# Designing an antibody Fv against an Actinomycetes HIT family protein

The target, a HIT family protein from Actinomycetes: MSGRTPVTVVAETDAVLAFEHTHPSHPVHIVVMPKQHTPSLVDLGEGGDALLLKVLTVARDVAARVQEEHGAARVTANLGSYQESEHLHIHVTYGHQLESA

The starting Fv, numbered sequentially along each chain: VH: QVQLVQSGAEVKETGESLNISCKVSGNNSTALIISWVRQMPGNGLEWMGRIFTYEGIANYRPSFQGHVTISADKSTSTAYLQWRSLKASDTAMYYCAREYLPEGVWGRTNGAFDIWGQGTMVTVSS VL: EIVMTQSPLTLPVTPGAPASISCRSSQSLLHSNGNNLLDWYLQKPGQSPQLLIYLASNRFSGVPDRFSGSGSGTDFTLKISRVEAEDVGVYYCMQFLEGNDFGQGTRLEIK

Folding the sequences together gives this model.
């Protein structure tokens, strides 16, 4: 519980939320995730392919805006030991990887 | 459809602790931004603070910072408003509300309240 | 904090007549994307508030078209073209550009 920096939302639909990562690994680091629990890119749960398409549509729009503003964007989904949570995150990033403090 | 169901009315004494809840039901309940709004008897609406339930990140109106705690349990899709020590001036109706804004307002930290809970009346006697 | 000032605070209206409620903010609510971050809510007697208008002028789903919102920057207006008995309640504007601040409310009454 804290008065930490508020979450910054960059896009939202009924099924999908896109927000600036609270612990970014890159100078631009946006997370796009379904609002319904979705274990991973390869285990889509009850939402199935239809929900994945909604997530990727938002991720595409976010990536397009990052590319327009910065000249490039990377879109990544992590699996297995690379995946830190049990819920699908699509990362949209730009810039060089940041170092931890 | 998302619905917000709040815990029942409370009658308490000054100095007591209290935890009231706002359970989010329906699909699309995992990653929500939930605000708490106070309405003192005979008065208007006052935003207290909000929480991003997935990350557990809460933000407060300065006047409520330190007096209340807003938290969430994402496994049960429930947000909480908590007092460690109630004051008589805490007598009020408390609403939870979902923040949602489909227009794609890049970089916003707040939103419109499109879904509201039914309210929890809290009465604090001295 | 942005101070939100509504007028009038009480609005008695004959059924079928138009109604107009003013909301002024202490600073511009215009976001860099061109949207005014201002909502209107109605709280009917004994009920939770409900969203009527978002982003100054957009009617929320299910809201009758007799409700309309207008304005920009610091001055906003909610209009009801023909007041019905079910419209009784307290109307609030709310800004969400920086935090959330409600106006004091306007009580609409049938006279």
């Amino acid at each position: 519980m804290s008065g930490r920096t508020p979450v910054t939302v960059v896009a939202e639909t009924d099924a999908v939320l896109a927000f600036e990562h609270t612990h970014p690994s890159h100078p631009v680091h946006i997370v796009v995730m379904p609002k319904q629990h979705t274990p991973s890119l390869v285990d889509l749960g009850e939402g199935g392919d239809a929900l994945l398409l909604k997530v990727l549509t938002v991720a595409r729009d976010v990536a397009a805006r990052v590319q327009e503003e910065h000249g490039a964007a990377r879109v990544t989904a992590n699996l297995g030991s690379y995946q830190e949570s049990e819920h699908l995150h699509i990362h949209v990033t730009y810039g060089h990887q940041l170092e931890s403090a | 459809q998302v619905q917000l169901v709040q815990s029942g009315a409370e009658v308490k004494e000054t100095g007591e602790s209290l935890n009231i809840s706002c359970k989010v039901s329906g699909n699309n309940s995992t990653a929500l931004i939930i605000s708490w709004v106070r309405q003192m008897p005979g008065n208007g609406l006052e935003w207290m603070g909000r929480i991003f339930t997935y990350e557990g990140i809460a933000n407060y109106r300065p006047s409520f910072q330190g007096h209340v705690t807003i938290s969430a349990d994402k496994s049960t899709s429930t947000a909480y408003l908590q007092w460690r020590s109630l004051k008589a001036s805490d007598t009020a109706m408390y609403y939870c509300a979902r923040e949602y804004l489909p227009e794609g307002v890049w970089g916003r930290t707040n939103g419109a309240f499109d879904i509201w809970g039914q309210g929890t009346m809290v009465t604090v006697s001295s | 904090e942005i101070v939100m000032t509504q007028s009038p605070l009480t609005l008695p209206v004959t059924p079928g007549a138009p109604a107009s409620i003013s909301c002024r903010s202490s600073q511009s609510l215009l976001h860099s994307n061109g949207n005014n971050l201002l909502d209107w809510y109605l709280q009917k007697p004994g009920q939770s508030p409900q969203l009527l208008i978002y982003l100054a002028s957009n009617r929320f789903s299910g809201v009758p078209d007799r409700f309309s919102g207008s304005g920009s920057g610091t001055d906003f207006t909610l209009k009801i073209s023909r007041v019905e008995a079910e419209d009784v309640g307290v109307y609030y504007c709310m800004q969400f550009l920086e935090g959330n601040d409600f106006g004091q409310g306007t009580r609409l009454e049938i006279k």

All structures and outcomes here are computed predictions, not experimental measurements.

## Mutant 1

Q: Could S to L at VH position 29, with Y to F at VH position 100, boost binding?

A: Yes, predicted binding improves. In CDR-H1, serine only grazes target K35, whereas the larger leucine rests against K35 and Q36. In CDR-H3, phenylalanine keeps tyrosine's packing on target E12 and T13 but loses its contact and hydrogen bond with D14. Either mutation could be responsible, and both carry forward in the incumbent, the best design so far.

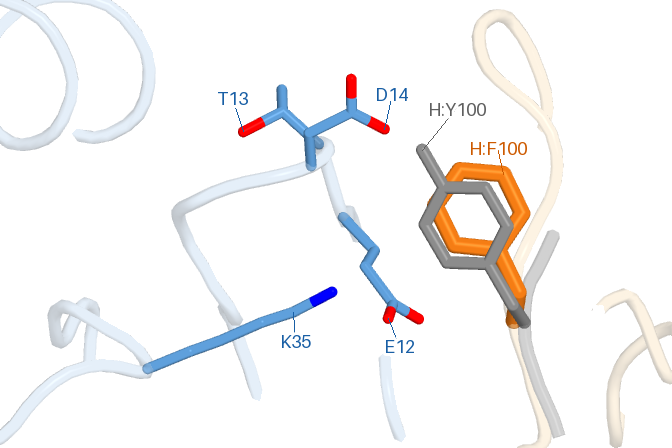
Y to F at VH position 100 near target E12, T13 and D14, with the old side chain gray, the new one orange and target residues blue. The close-ups each come from a single predicted structure, whose polar contacts are dashed; a bond that most other predictions lack is treated as absent in the text.

## Mutant 2

Q: What do F to E at VH position 52 and R to N at VH position 98 do to affinity?

A: They lower predicted affinity sharply, leaving no reliable pose. VH F52, in CDR-H2, covers the hydrophobic target residues V7, L17 and F19, a poor setting for a charged glutamate. That may outweigh any relief from removing VH R98's positive charge beside target K35, though neither mutation is tested alone.

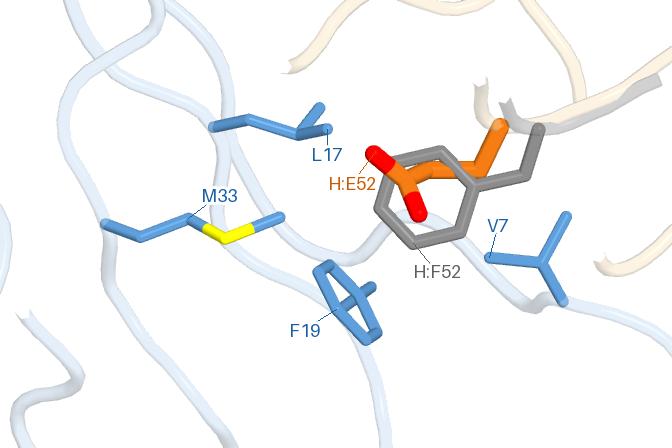
F to E at VH position 52, with target V7, L17, F19 and M33.

## Mutant 3

Q: Would a mutant with A to I at VH position 31 and F to Y at VH position 100 beat the incumbent?

A: Probably not; it is predicted to fall short. Isoleucine adds packing on target K35 and H87 but loses alanine's backbone hydrogen bond with K35, and neighboring CDR-H1 contacts with target H37 disappear. Tyrosine regains hydrogen bonding to target D14. Isoleucine's bulk may displace the loop, but the two effects cannot be separated.

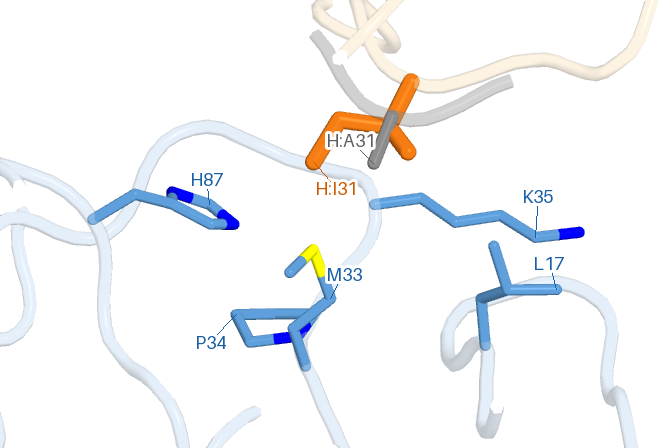
A to I at VH position 31, with target M33, K35 and H87.

## Mutant 4

Q: Would L to F at VH position 29, with Y to G at VH position 54, hurt the binder's grip?

A: Yes, predicted binding weakens greatly, and the complex cannot be modelled with confidence. Glycine removes a CDR-H2 ring that lies against target M33, H87 and H89 and hydrogen-bonds to S85. That is a plausible cause, although phenylalanine may also fit poorly where leucine meets target K35 and Q36.

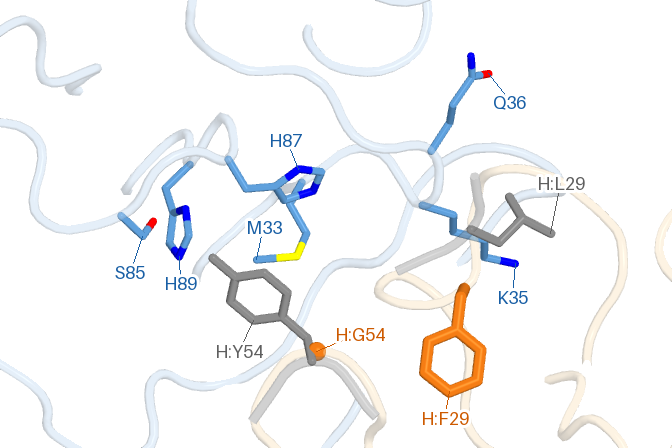
Y to G at VH position 54 and L to F at VH position 29, laid onto the incumbent's pose near target M33, K35, Q36 and H87.

## Mutant 5

Q: Could A to D at VH position 31 strengthen binding?

A: No, predicted binding drops severely, and no dependable pose emerges. Alanine touches target M33 while its backbone pairs with K35. Despite that nearby lysine, aspartate probably pays too much to bury its charge beside methionine.

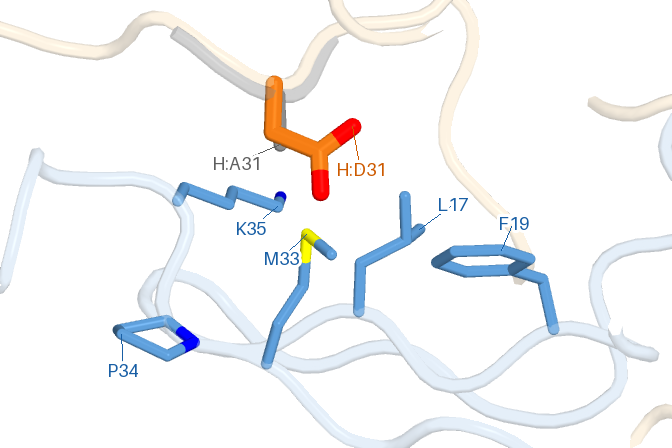
A to D at VH position 31, laid onto the incumbent's pose near target L17, M33 and K35.

## Mutant 6

Q: What does A to T at VH position 31 do to affinity?

A: It lowers predicted affinity steeply, and the binder's placement becomes uncertain. Threonine is small and uncharged, but it brings a hydroxyl to where alanine's methyl meets target M33. The site seems to disfavor polar groups.

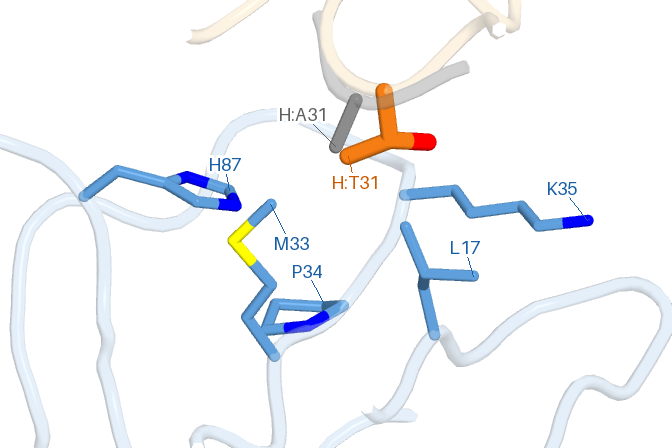
A to T at VH position 31, with target L17, M33 and K35.

## Mutant 7

Q: Would A to L at VH position 58, with G to L at VH position 107, outdo the incumbent?

A: Probably not; predicted binding falls far short, with no trustworthy pose. VH A58 hydrogen-bonds through the backbone to target S2, and VH G107 just brushes target V9 and V10. Leucine might crowd either site or restrict a CDR-H3 shape that glycine allows.

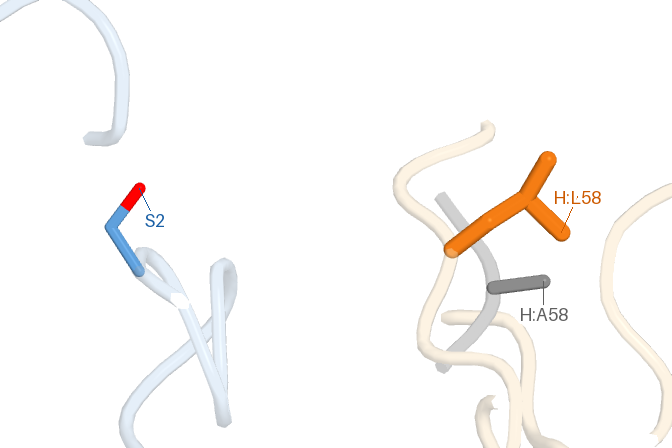
A to L at VH position 58, with target S2.

## Mutant 8

Q: Would R to L at VH position 108 loosen the binder's hold?

A: No, predicted binding holds about steady. In the incumbent, this arginine lies against target T8 and forms a salt bridge with E20. Leucine gives up both, but the backbone at VH positions 107 and 108 now pairs with target V9, and VH T109 reaches target P6 and T8. These changes may cancel out, and the incumbent keeps arginine.

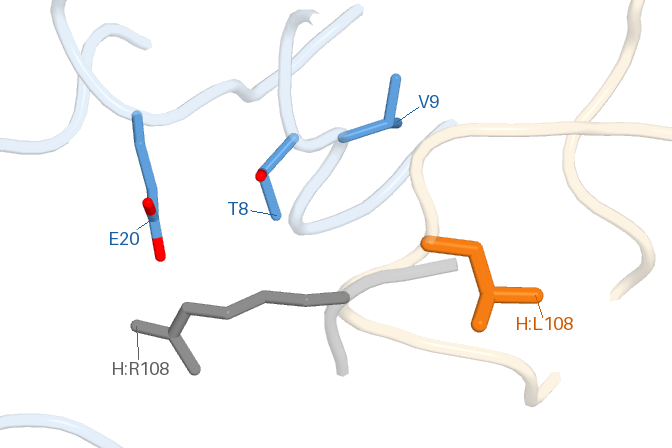
R to L at VH position 108, with target T8, V9 and E20.

## Mutant 9

Q: Could A to V at VH position 31, with N to K at VL position 33, boost binding?

A: Yes, predicted binding rises greatly, and both mutations join the incumbent. Valine keeps alanine's contact with target M33 and its backbone hydrogen bond with K35, while adding packing on L17, K35 and H87. Nonpolar unlike threonine and smaller than isoleucine, it appears to fill the space without disturbing the backbone. VL position 33 has no consistent target contact before or after, so valine is the likelier contributor, though it is not tested alone.

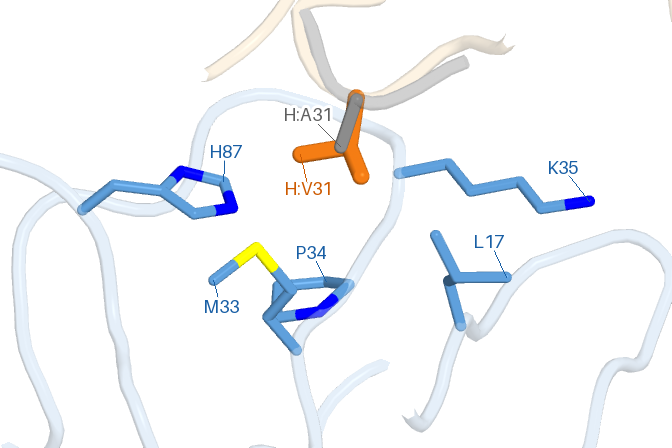
A to V at VH position 31, with target L17, M33, K35 and H87.

## Mutant 10

Q: In this new incumbent, what does R to L at VH position 108 do to affinity?

A: It lowers predicted affinity sharply. The arginine now packs against target V9 and forms a salt bridge with E12, and leucine keeps only the backbone hydrogen bond with V9. That bond is already present here, so unlike in mutant 8, there may be nothing to offset the loss.

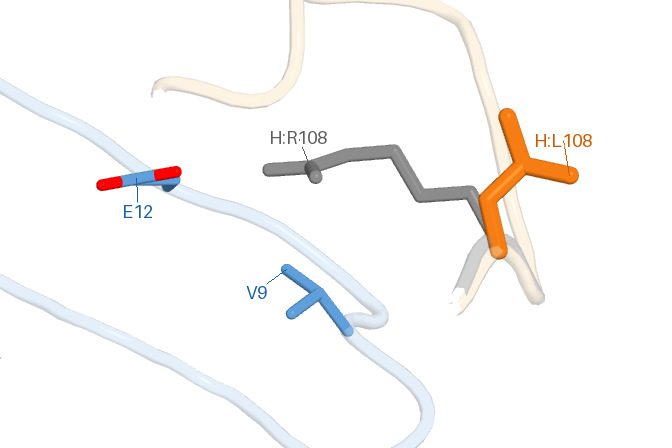
R to L at VH position 108, with target V9 and E12.

## Mutant 11

Q: Would F to T at VH position 100, with R to K at VH position 108, beat the incumbent?

A: Probably not; it is predicted to bind far more weakly. Threonine touches target E12 but loses the ring's contacts with T13 and D14. Lysine, though still positive, moves to target T8 and gives up the V9 contacts and E12 salt bridge. Either loss could account for the drop.

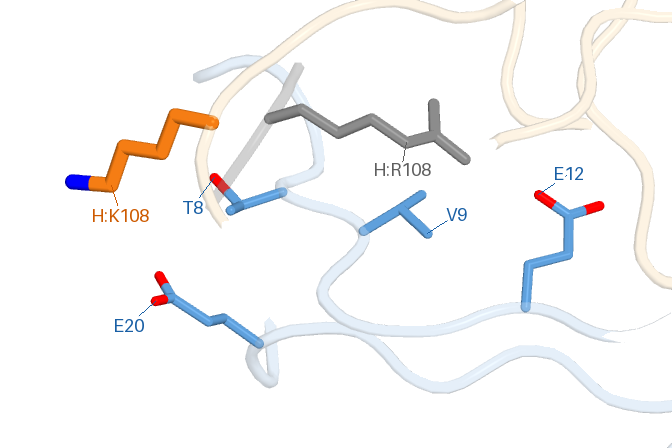
R to K at VH position 108, with target T8, V9 and E12.

## Mutant 12

Q: Would Y to A at VH position 54, with G to N at VH position 107, hurt binding?

A: Yes, predicted binding weakens greatly. Alanine scarcely reaches target M33 and loses tyrosine's contacts with S85, H87 and H89. Asparagine preserves glycine's backbone hydrogen bond with target V9, so the missing ring is the likelier cause, though unproven.

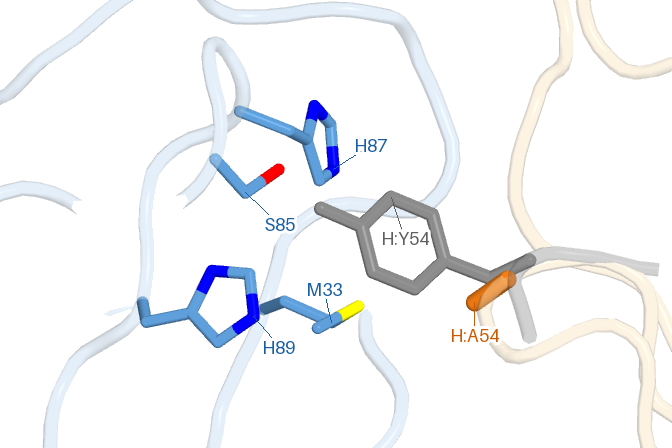
Y to A at VH position 54, with target M33, S85, H87 and H89.

## Mutant 13

Q: Could H to Y at VL position 31 strengthen binding?

A: Yes, it is predicted to, and the mutation carries forward. Neither residue at this CDR-L1 position touches the target consistently, so direct contacts do not explain the gain. Elsewhere, VH W106 trades target I30 and R65 for A11 and E12, and VH I57 regains target V7. Tyrosine may act indirectly by repositioning CDR-H3.

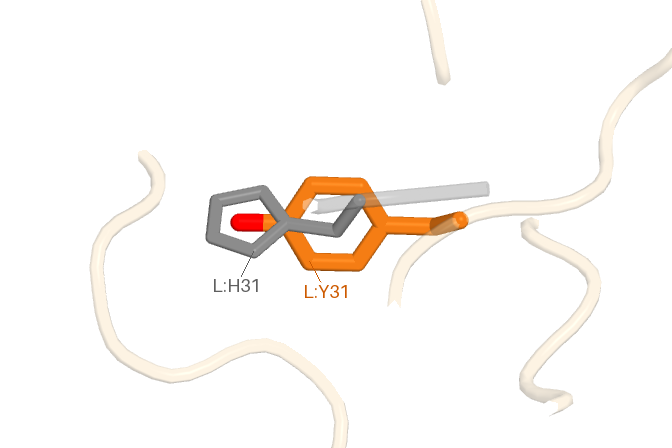
H to Y at VL position 31, with no target residue close enough to draw.

## Mutant 14

Q: What do F to T at VH position 100 and R to V at VH position 108 do to affinity?

A: They lower predicted affinity steeply. Phenylalanine covers target E12 and T13, while threonine hardly reaches E12. Valine retains arginine's backbone hydrogen bond with target V9, but VH W106 slips off target E12. Both smaller side chains may loosen CDR-H3.

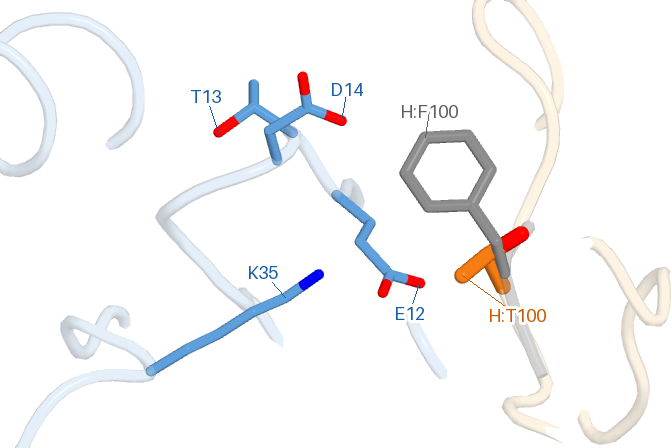
F to T at VH position 100, with target E12, T13 and D14.

## Mutant 15

Q: Would a mutant with R to G at VH position 108 outperform the incumbent?

A: Probably not; predicted binding falls far short. Glycine loses the backbone hydrogen bond with target V9 and only skims T8. VH W106 also leaves target E12, and VH T109 leaves target P6. Glycine's flexibility may unsettle this stretch of the loop.

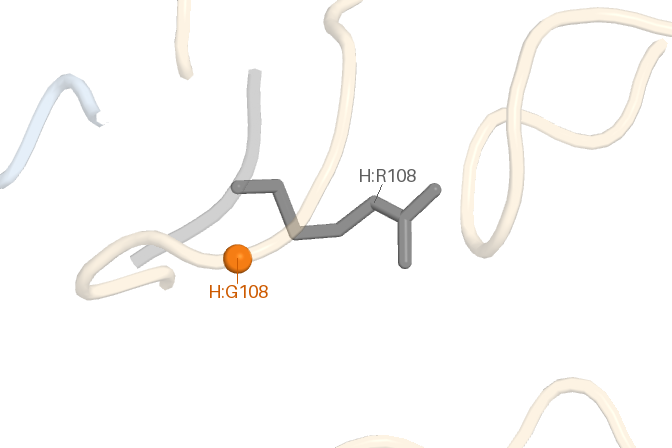
R to G at VH position 108, with no target residue close enough to draw.

## Mutant 16

Q: Would F to L at VH position 100 weaken the binder's grip?

A: Yes, the predicted loss is large. Leucine still meets target E12 but no longer reaches T13. Since this mutation comes alone, it suggests that hydrophobicity is not enough and that a broad, flat ring suits this strand.

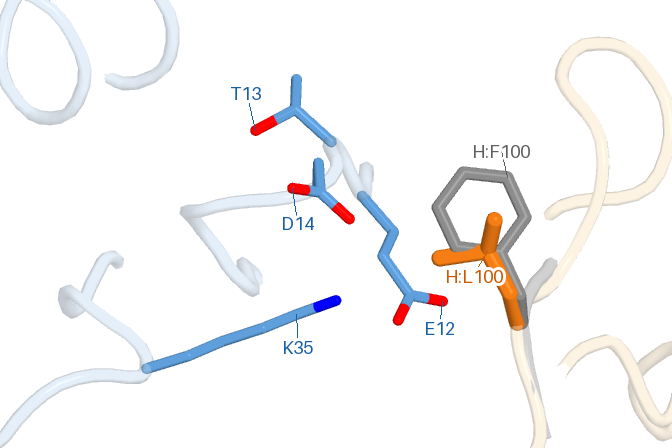
F to L at VH position 100, with target E12, T13 and D14.

## Mutant 17

Q: Could N to Y at VH position 27, with F to N at VH position 100, boost binding?

A: No, predicted binding weakens severely. Tyrosine loses the contact that VH N27 makes with target Q36. Asparagine at VH position 100 keeps target E12 but loses T13, echoing the other ringless replacements, though either mutation may contribute.

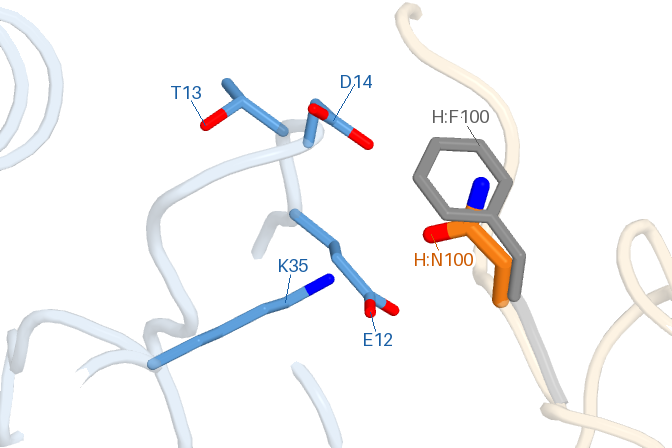
F to N at VH position 100, with target E12, T13 and D14.

## What this target wants from a binder

The best design overall is mutant 13, predicted to bind far better than the start, with a confidently modelled interface. It carries S to L at VH position 29, A to V at VH position 31, Y to F at VH position 100, H to Y at VL position 31 and N to K at VL position 33.

Its sequence: VH: QVQLVQSGAEVKETGESLNISCKVSGNNLTVLIISWVRQMPGNGLEWMGRIFTYEGIANYRPSFQGHVTISADKSTSTAYLQWRSLKASDTAMYYCAREFLPEGVWGRTNGAFDIWGQGTMVTVSS VL: EIVMTQSPLTLPVTPGAPASISCRSSQSLLYSKGNNLLDWYLQKPGQSPQLLIYLASNRFSGVPDRFSGSGSGTDFTLKISRVEAEDVGVYYCMQFLEGNDFGQGTRLEIK

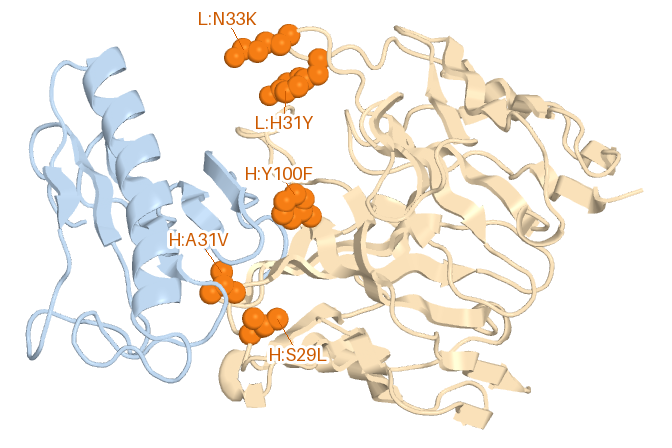
The whole final complex, with the target pale blue, the binder pale orange and side chains that differ from the start as orange spheres.

VH carries the modelled interface. In CDR-H1, the predictions favor backbone pairing with target K35 and H37, leucine at VH position 29, and a compact nonpolar side chain at VH position 31. Valine appears in the best design, while aspartate and threonine fare badly.

In CDR-H2, they favor keeping the rings of VH F52, on target V7, L17 and F19, and VH Y54, on target M33, H87 and H89, although both are changed only alongside other mutations.

In CDR-H3, they favor an aromatic ring at VH position 100 across target E12 and T13, with VH W106 on the same strand and VH G107 and R108 pairing with the backbone of target V9. Arginine is the safest choice at VH position 108, since leucine matches it only in an earlier incumbent. VL Y31 seems to help from outside the contact surface.

The predictions argue against placing polar groups on the hydrophobic patch, shrinking the aromatic side chains, or assuming that a mutation tolerated in one design will be tolerated in the next.